Q: An arginine on a target helix stands out at this site, a charged residue with two hydrophobic binder side chains resting against it. The target is UniProt entry B1L550: MRLPEELLERARDIHSEAPSHRIKLDRVGSFGLKVPVEFKGFLLLAEADVWVSLPEGRRGVDLSRQVEAIYELSNPPKDPFSLCREAAISLLEKLNYADSSGVSIRFDAPLQDGESLKYYGVEISSIASDEIINKIRVEILGMTACPCTAELIRAYKSSEIAATHTQRSLGILEVSTKAEHPDPDKLASIIERAMSSPLRTYTKRPDEGGLVIRSLSNARLAEDVVREMIHLFLEEFGHLPEDTHILAAVRSMESVHMHDIYAERSFSLDEIRKEISSH
The starting design is an 82-residue minibinder: DPVEEARKYFLEAIKLILEALKLLRKGDVEEAAELYEEALELLEEALEIAIEAGNEELIKWIKLLIELVEKLIEKLEKKLKG

A model of the two together, with the target as the first chain:
């Protein structure tokens, strides 16, 4: 149904009015947009949020221009990093009353897993104002094995039994930087290498046995998984700007408990280097 | 390191684009156009370095940003011509 054109002439432009309460807003946006992205040869369905700042003197955001900023750039599909960065720039161009913009893009990234694929969670964002700040969060499941129970069983009379409880653990790396987004596959690899063993989509018996043996041989506390993630991150990404912020975390779904265990550290590159060098 | 130089030029070009957008908000159209052209020059230099280094991901990112800047310049040139 199309309304008469004459109504456009009589209707107030609500968005351009001053609000009754002159309060600036930090994020006014369109959230949960479906966009296609191309990631490492795969065409993926992603979910995006777009937003701008709104000055105190403007009542509303032109929401159709907001959506246009990302949809114009999403067809044909392109890599999510270019889409994220360029949409943030386009938002400031199209909505010239805003002094900042933001875009976030979420997708499940494929990772080769033997004969099949497995997936890990990726969320990227770009915040544009006088500069651009890029953020990436990677989440991937791995296997952890408890070293305390392993040592107790080793010390027991039948020390020939190699056993401990193992469980799924969610590893998290989040990076905020003025440089370009780190490669999510490298972040996922850091998380998996810090775990006792990677998780597989499926295994055949010989491979499953090997996975379990690997995890028992590499038993780690959740705290030490986080420490190892930080160590490996610094080896791979220590070249990023010194004010780069990182969060490293593990949420372990402990197989012998009714609850999860959580360990986390956040830091800047400058901060962690001073901490390490003091020892 | 050539790849780090290309990344540096890429990031500086983004800063120039954002500065140009800030100038456009103030009505400084001619200055903004100059910054877009400077950003394009940095991106073209970064692209040459990225191609020589064989960094496929950076090449793709630079080419796409060049396309965006060219569209921004075209849009602005239409405004200047009236």
């Amino acid at each position: 149904m199309r309304l008469p054109e004459e109504l456009l002439e009589r209707a107030r432009d609500i968005h351009s009015e001053a609000p009754s309460h002159r309060i600036k807003l930090d994020r006014v946006g369109s959230f949960g947009l479906k966009v296609p992205v191309e990631f490492k040869g795969f065409l993926l369905l992603a979910e995006a949020d777009v937003w701008v700042s709104l000055p105190e003197g403007r009542r509303g955001v032109d929401l159709s221009r907001q959506v246009e900023a990302i949809y114009e750039l999403s067809n044909p599909p392109k890599d999510p990093f270019s889409l994220c960065r360029e949409a943030a720039i386009s938002l400031l161009e199209k909505l010239n009353y805003a002094d900042s913009s933001g875009v976030s893009i979420r997708f499940d990234a494929p990772l080769q897993d033997g004969e099949s694929l497995k997936y890990y969670g990726v969320e990227i964002s770009s915040i544009a104002s006088d500069e651009i700040i890029n953020k990436i969060r990677v989440e991937i499941l791995g296997m952890t094995a408890c070293p305390c129970t392993a040592e107790l069983i080793r010390a027991y009379k039948s020390s020939e039994i190699a056993a401990t409880h193992t469980q799924r653990s969610l590893g998290i790396l989040e990076v905020s930087t003025k440089a370009e987004h780190p490669d999510p596959d490298k972040l996922a690899s850091i998380i998996e290498r810090a775990m006792s063993s990677p998780l597989r989509t499926y295994t055949k018996r010989p491979d499953e046995g090997g996975l379990v043996i690997r995890s028992l041989s590499n038993a780690r506390l959740a705290e030490d998984v986080v420490r190892e993630m930080i160590h490996l991150f610094l080896e791979e990404f220590g070249h990023l700007p010194e004010d780069t912020h990182i969060l490293a975390a593990v949420r372990s779904m402990e197989s012998v408990h009714m609850h999860d265990i959580y360990a986390e550290r956040s830091f800047s590159l400058d901060e962690i280097r001073k901490e390490i060098s003091s020892h | 390191d050539p790849v780090e130089e290309a990344r540096k030029y890429f990031l500086e070009a983004i800063k120039l684009i954002l500065e140009a957008l800030k100038l456009l908000r103030k009505g400084d159209v001619e200055e903004a156009a100059e910054l877009y052209e400077e950003a394009l020059e940095l991106l073209e230099e970064a692209l040459e370095i990225a191609i020589e280094a064989g960094n496929e991901e950076l090449i793709k990112w630079i080419k796409l940003l060049i396309e965006l800047v060219e569209k921004l310049i075209e849009k602005l040139e239409k405004k200047l011509k009236g």
How do they meet?

A: That arginine is R85, met by binder F10 and I14. Binder helices 1 and 3 form the interface, which includes target acids D79, E86, E93, D130 and E180. Every verdict on binding here comes from a prediction, and the structures too are computed, not measured.

Q: The first step changes binder I to F at position 14 and W to I at position 61. What happens?

A: I14, in helix 1, lies against target R85 and I132. W61, in helix 3, hydrogen-bonds to target D79 and touches F81 and E180. The pair is predicted to destabilize the complex severely. No reliable binding mode emerges, so neither substitution can be singled out.

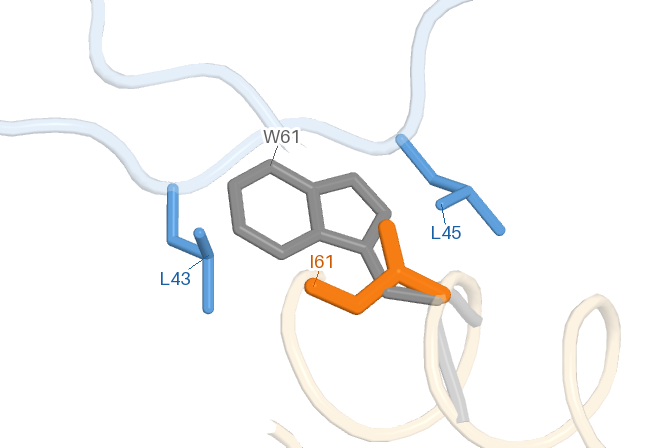
W to I at position 61 near target L43 and L45, with the old binder laid onto the new pose (old side chain gray, new orange, target blue). The close-ups each come from a single predicted structure, whose polar contacts are dashed; the text follows the consensus of the predictions, so the two can differ.

Q: What about L to F at position 18, with W to I at position 61?

A: Binder L18, in helix 1, rests on target E131. Predicted affinity falls steeply, and the binder's placement is uncertain. Losing the tryptophan's broad ring may be the cause shared with the previous step.

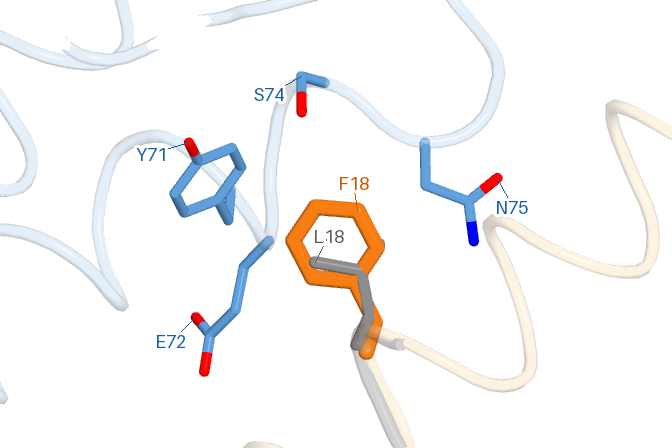
L to F at position 18, old binder overlaid on the new pose, near target Y71, E72, S74 and N75.

Q: And K to R at position 22, W to R at position 61 and L to R at position 64?

A: Binder K22 forms a salt bridge with target D130, and L64 leans on target K78. This variant underperforms in silico. R22 keeps its bridge, while R61 and R64 pair with target E180 and D79, but binder L65 loses a backbone hydrogen bond to target E86. The new charge pairs apparently do not repay what is lost.

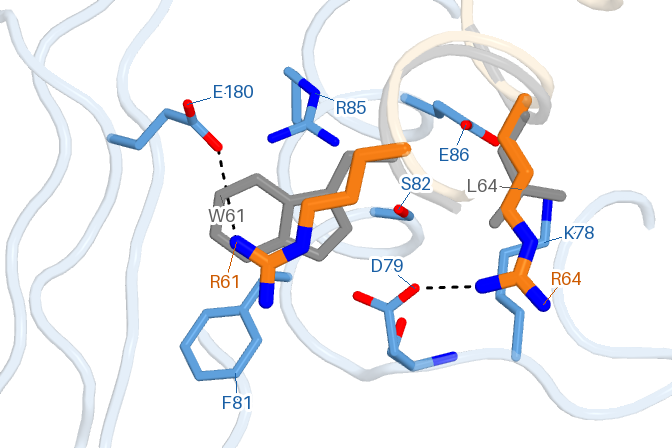
W to R at position 61 and L to R at position 64, with target K78, D79 and E180.

Q: Suppose W to I at position 61 comes with L to Y at position 72 and K to R at position 75?

A: Binder L72 and K75, in helix 3, both touch target E93, the lysine through a salt bridge. Predicted binding is greatly reduced, with no dependable structure to explain why.

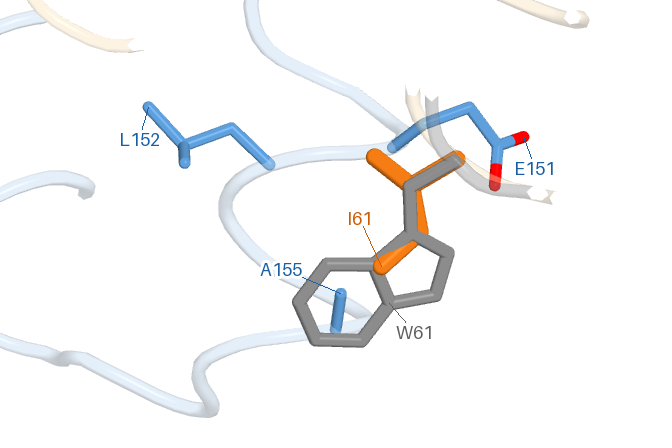
W to I at position 61, old binder overlaid on the new pose, near target E151, L152 and A155.

Q: How about E to R at position 57, W to I at position 61 and L to R at position 64?

A: Binder E57, in helix 3, has no lasting target contact. Predicted binding is essentially unchanged, so the start remains the best design so far. R57 hydrogen-bonds to the backbone of target H181, I61 touches target R85 and E180, and R64 bridges to target D79. The arginines may compensate for the missing tryptophan.

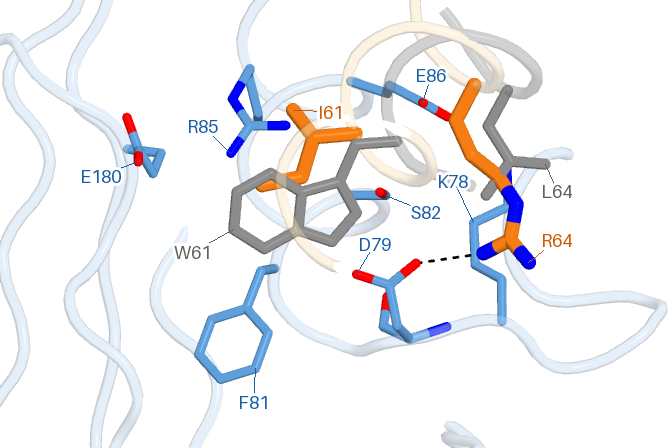
W to I at position 61 and L to R at position 64, with target D79, S82, R85 and E180.

Q: What of L to R at position 11, K to R at position 15 and W to I at position 61?

A: In helix 1, L11 only grazes the target loop K178 to E180, and K15 has no steady partner. Predicted affinity rises, and all three substitutions carry forward. R11 forms a salt bridge with target E180, while R15 and I61 make only marginal contact. A firmer hold on that loop is the likeliest reason, though no substitution is isolated.

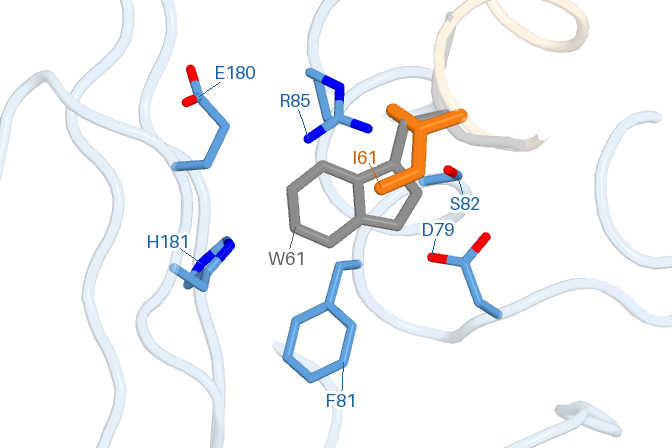
W to I at position 61, with target D79, S82, R85 and E180.

Q: From there, what about R to L at position 11, R to K at position 15 and E to R at position 57?

A: Binder R11 holds target E180, R15 brushes target D130, and E57 is unengaged. This is expected to be a much weaker binder, and it has no reliable placement. It differs from the fifth step's variant only in lacking R64, which suggests that arginine supports the interface there.

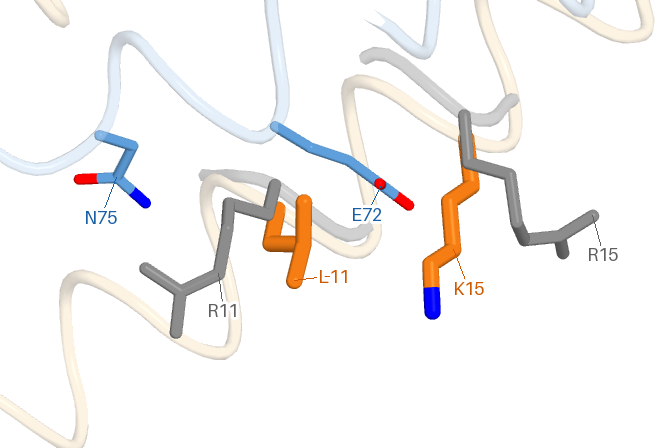
R to L at position 11 and R to K at position 15, old binder overlaid on the new pose, near target E72 and N75.

Q: And those two reversions with L to I at position 18?

A: Binder L18 now lies across target D130, E131 and I132. The variant underperforms badly in silico, leaving no trustworthy contacts to interpret.

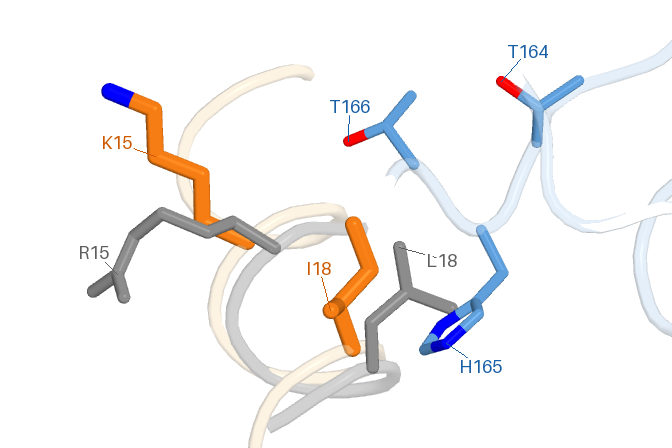
L to I at position 18 and R to K at position 15, old binder overlaid on the new pose, near target T164, H165 and T166.

Q: The same reversions with L to Y at position 68?

A: Binder L68, in helix 3, sits against target E86 and I89. Predicted affinity falls sharply, again without a credible pose. The shared reversions are the likely cause, so this says little about tyrosine itself.

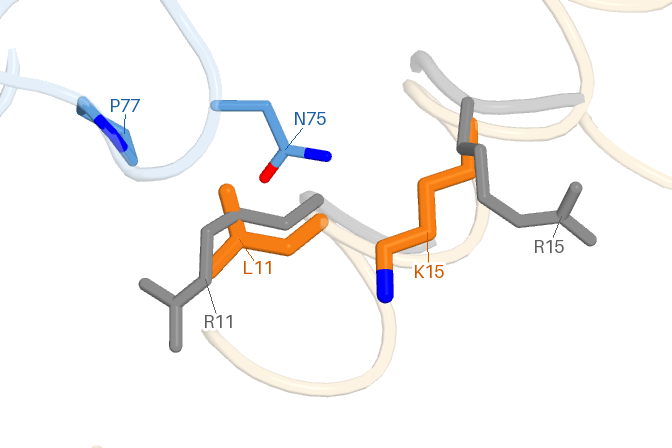
R to L at position 11 and R to K at position 15, old binder overlaid on the new pose, near target N75 and P77.

Q: What follows from F to Y at position 10, L to I at position 21 and I to K at position 51?

A: Binder F10 touches target R85 and E180, L21 touches target E93, and I51, in helix 2, has no stable target contact. Predicted binding is slightly improved, and all three are kept. Y10 hydrogen-bonds to target R85, I21 also reaches target L92, and binder R25 gains a hydrogen bond to the backbone of target N96. Tyrosine's hydroxyl plausibly suits the arginine, but the credit may be shared.

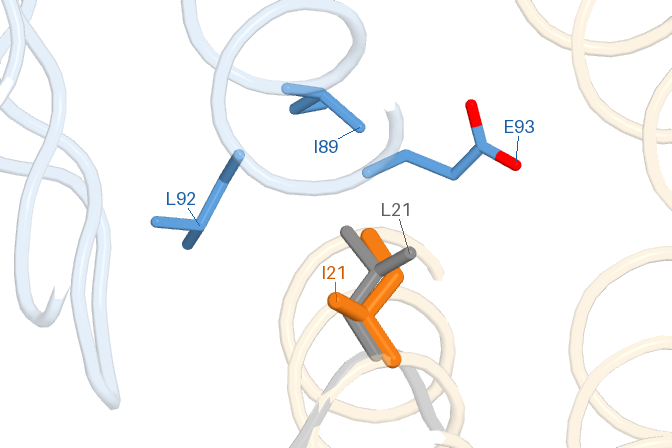
L to I at position 21, with target I89, L92 and E93.

Q: What does E to R at position 4 do?

A: Binder E4, early in helix 1, has no persistent target partner. Predicted affinity stays about level, so E4 remains. R4 merely skims target H239, probably too lightly to matter.

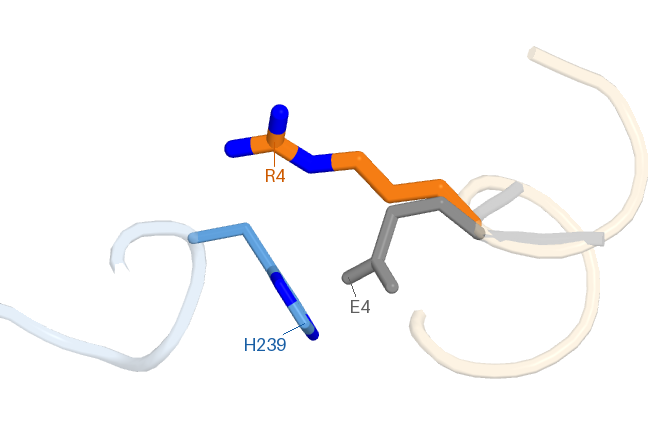
E to R at position 4, with target H239.

Q: And R to W at position 7?

A: Binder R7, in helix 1, forms a salt bridge with target E180. The substitution is predicted to stabilize the complex slightly and joins the best design so far. W7 lies against E180, while binder Y10 loses that contact. With binder R11 already pairing with the acid, a broad ring may be more useful than another charge.

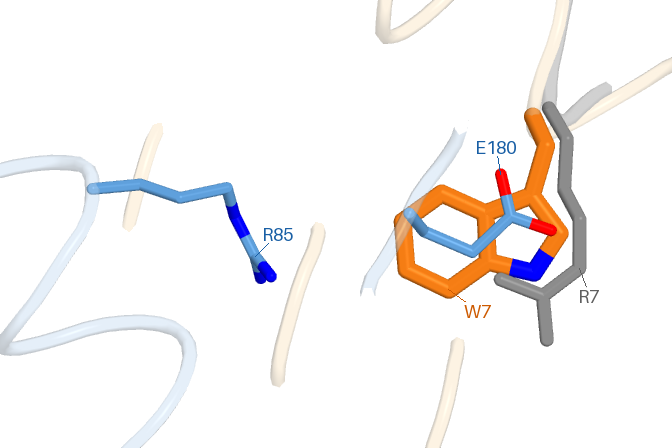
R to W at position 7, with target R85 and E180.

Q: How about R to M at position 11, I to R at position 61 and L to M at position 65?

A: Binder R11 bridges to target E180, I61 grazes target D79, S82 and R85, and L65 has its backbone hydrogen bond to target E86. Predicted binding is about unchanged, and nothing is kept. M11 rests on target A179 and E180, and M65 on target I89. R61 pairs with target D79 and E180 but approaches R85, whose positive charge may offset the benefit.

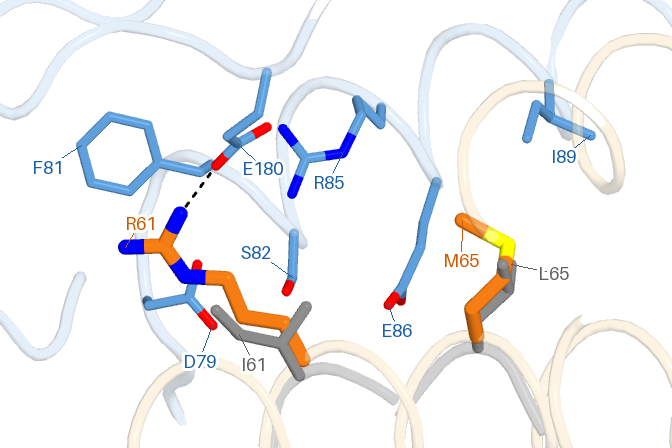
I to R at position 61 and L to M at position 65, with target D79, R85, I89 and E180.

Q: What about I to L at position 21?

A: Binder I21 touches target L92 and E93. The two versions perform alike in silico, and isoleucine stays. Leucine meets the same residues, so either shape seems to fit, though binder R25 shifts toward target Y97 and D99.

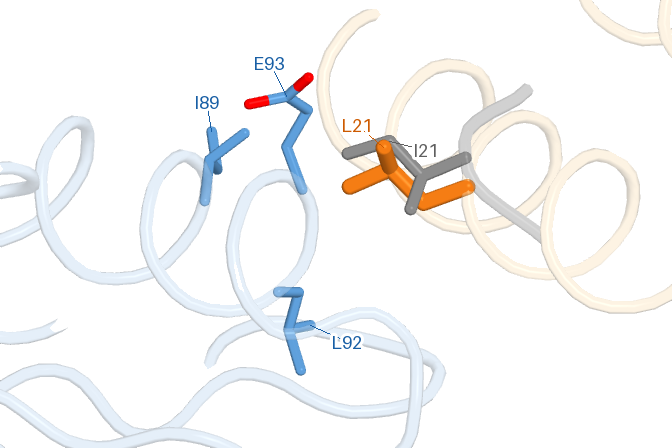
I to L at position 21, with target I89, L92 and E93.

Q: And R to M at position 11 with L to E at position 35?

A: Binder R11 still pairs with target E180, and L35, in helix 2, has no steady target contact. Predicted affinity hardly moves, and neither is adopted. M11 again lies on target A179 and E180, while E35 stays unengaged.

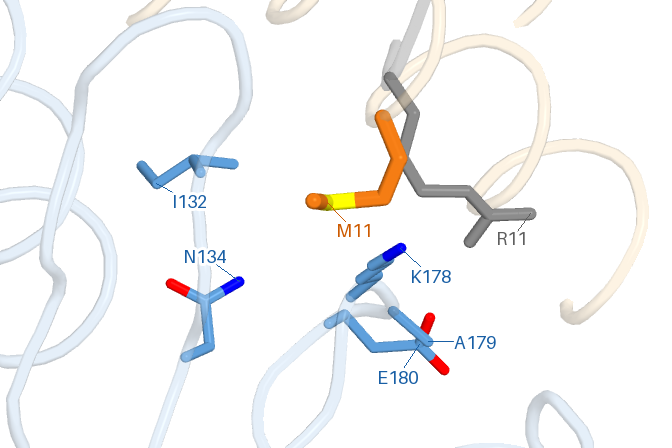
R to M at position 11, with target I132, N134, K178, A179 and E180.

Q: What does R to M at position 11 do alone?

A: It removes that same salt bridge to target E180. The variant slightly outperforms the best design so far in silico and replaces it. M11 covers target A179 and E180, and binder E4, W7 and L18 gain contacts with target H239, R85 and A128, respectively. Flexible nonpolar packing may let helix 1 settle better. The earlier companion substitutions apparently cancel this small gain, though for E35 the contacts do not show why.

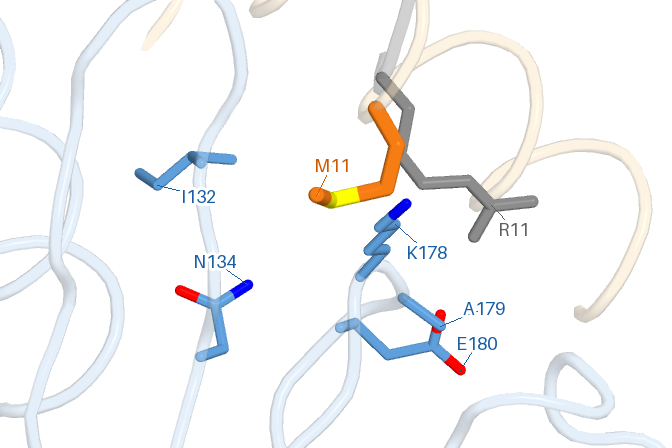
R to M at position 11, beside target K178, A179 and E180.

Q: What about M to Y at position 11 with L to R at position 72?

A: Binder M11 rests on target A179 and E180, and L72 on target E93. The result is expected to be a weaker binder and is dropped. Y11 hydrogen-bonds to target R85 and N134, and R72 bridges to target E93, but the contacts just gained by binder E4, W7 and L18 disappear. The rigid ring may displace helix 1, although R72 could also be responsible.

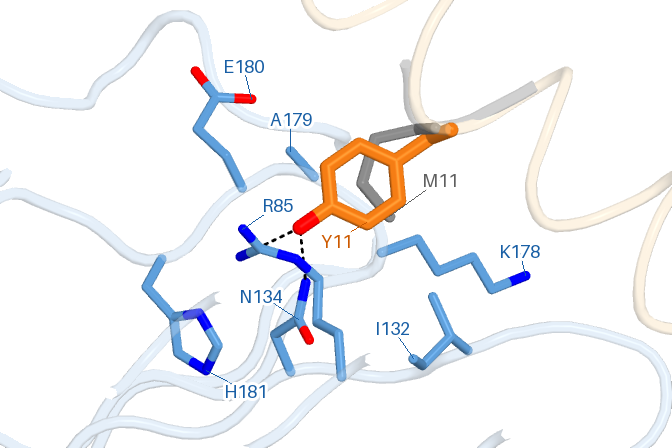
M to Y at position 11, with target R85, I132, N134, A179 and E180.

Q: Which design is best overall?

A: The one from the sixteenth step, whose predicted binding is greatly improved over the start. It carries W7, Y10, M11, R15, I21, K51 and I61: DPVEEAWKYYMEAIRLILEAIKLLRKGDVEEAAELYEEALELLEEALEIAKEAGNEELIKIIKLLIELVEKLIEKLEKKLKG

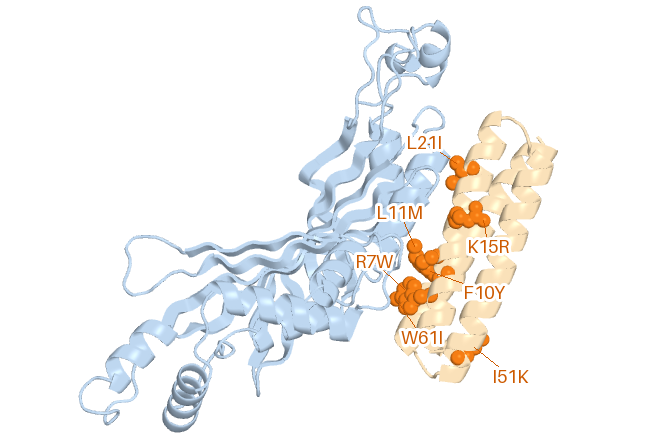
The whole final complex, target pale blue and binder pale orange, with side chains that differ from the start as orange spheres.

Q: So what does this target want from a binder?

A: The predictions favor packing around target R85 and the A179 to E180 loop: tryptophan at binder position 7, a hydrogen-bonding tyrosine at 10 and flexible methionine at 11. Aliphatic residues at 14, 18 and 21 cover target I89, I132, A128 and E93. Binder K22 pairs with target D130, and R25 hydrogen-bonds to the target backbone around N96. On helix 3, leucines 64, 68 and 72 lie along target K78, E86, I89 and E93, and K75 pairs with E93.

The predictions disfavor replacing binder W61 with isoleucine without support elsewhere, and combining Y11 with R72. Despite the site's many acids, extra salt bridges do not reliably raise predicted affinity.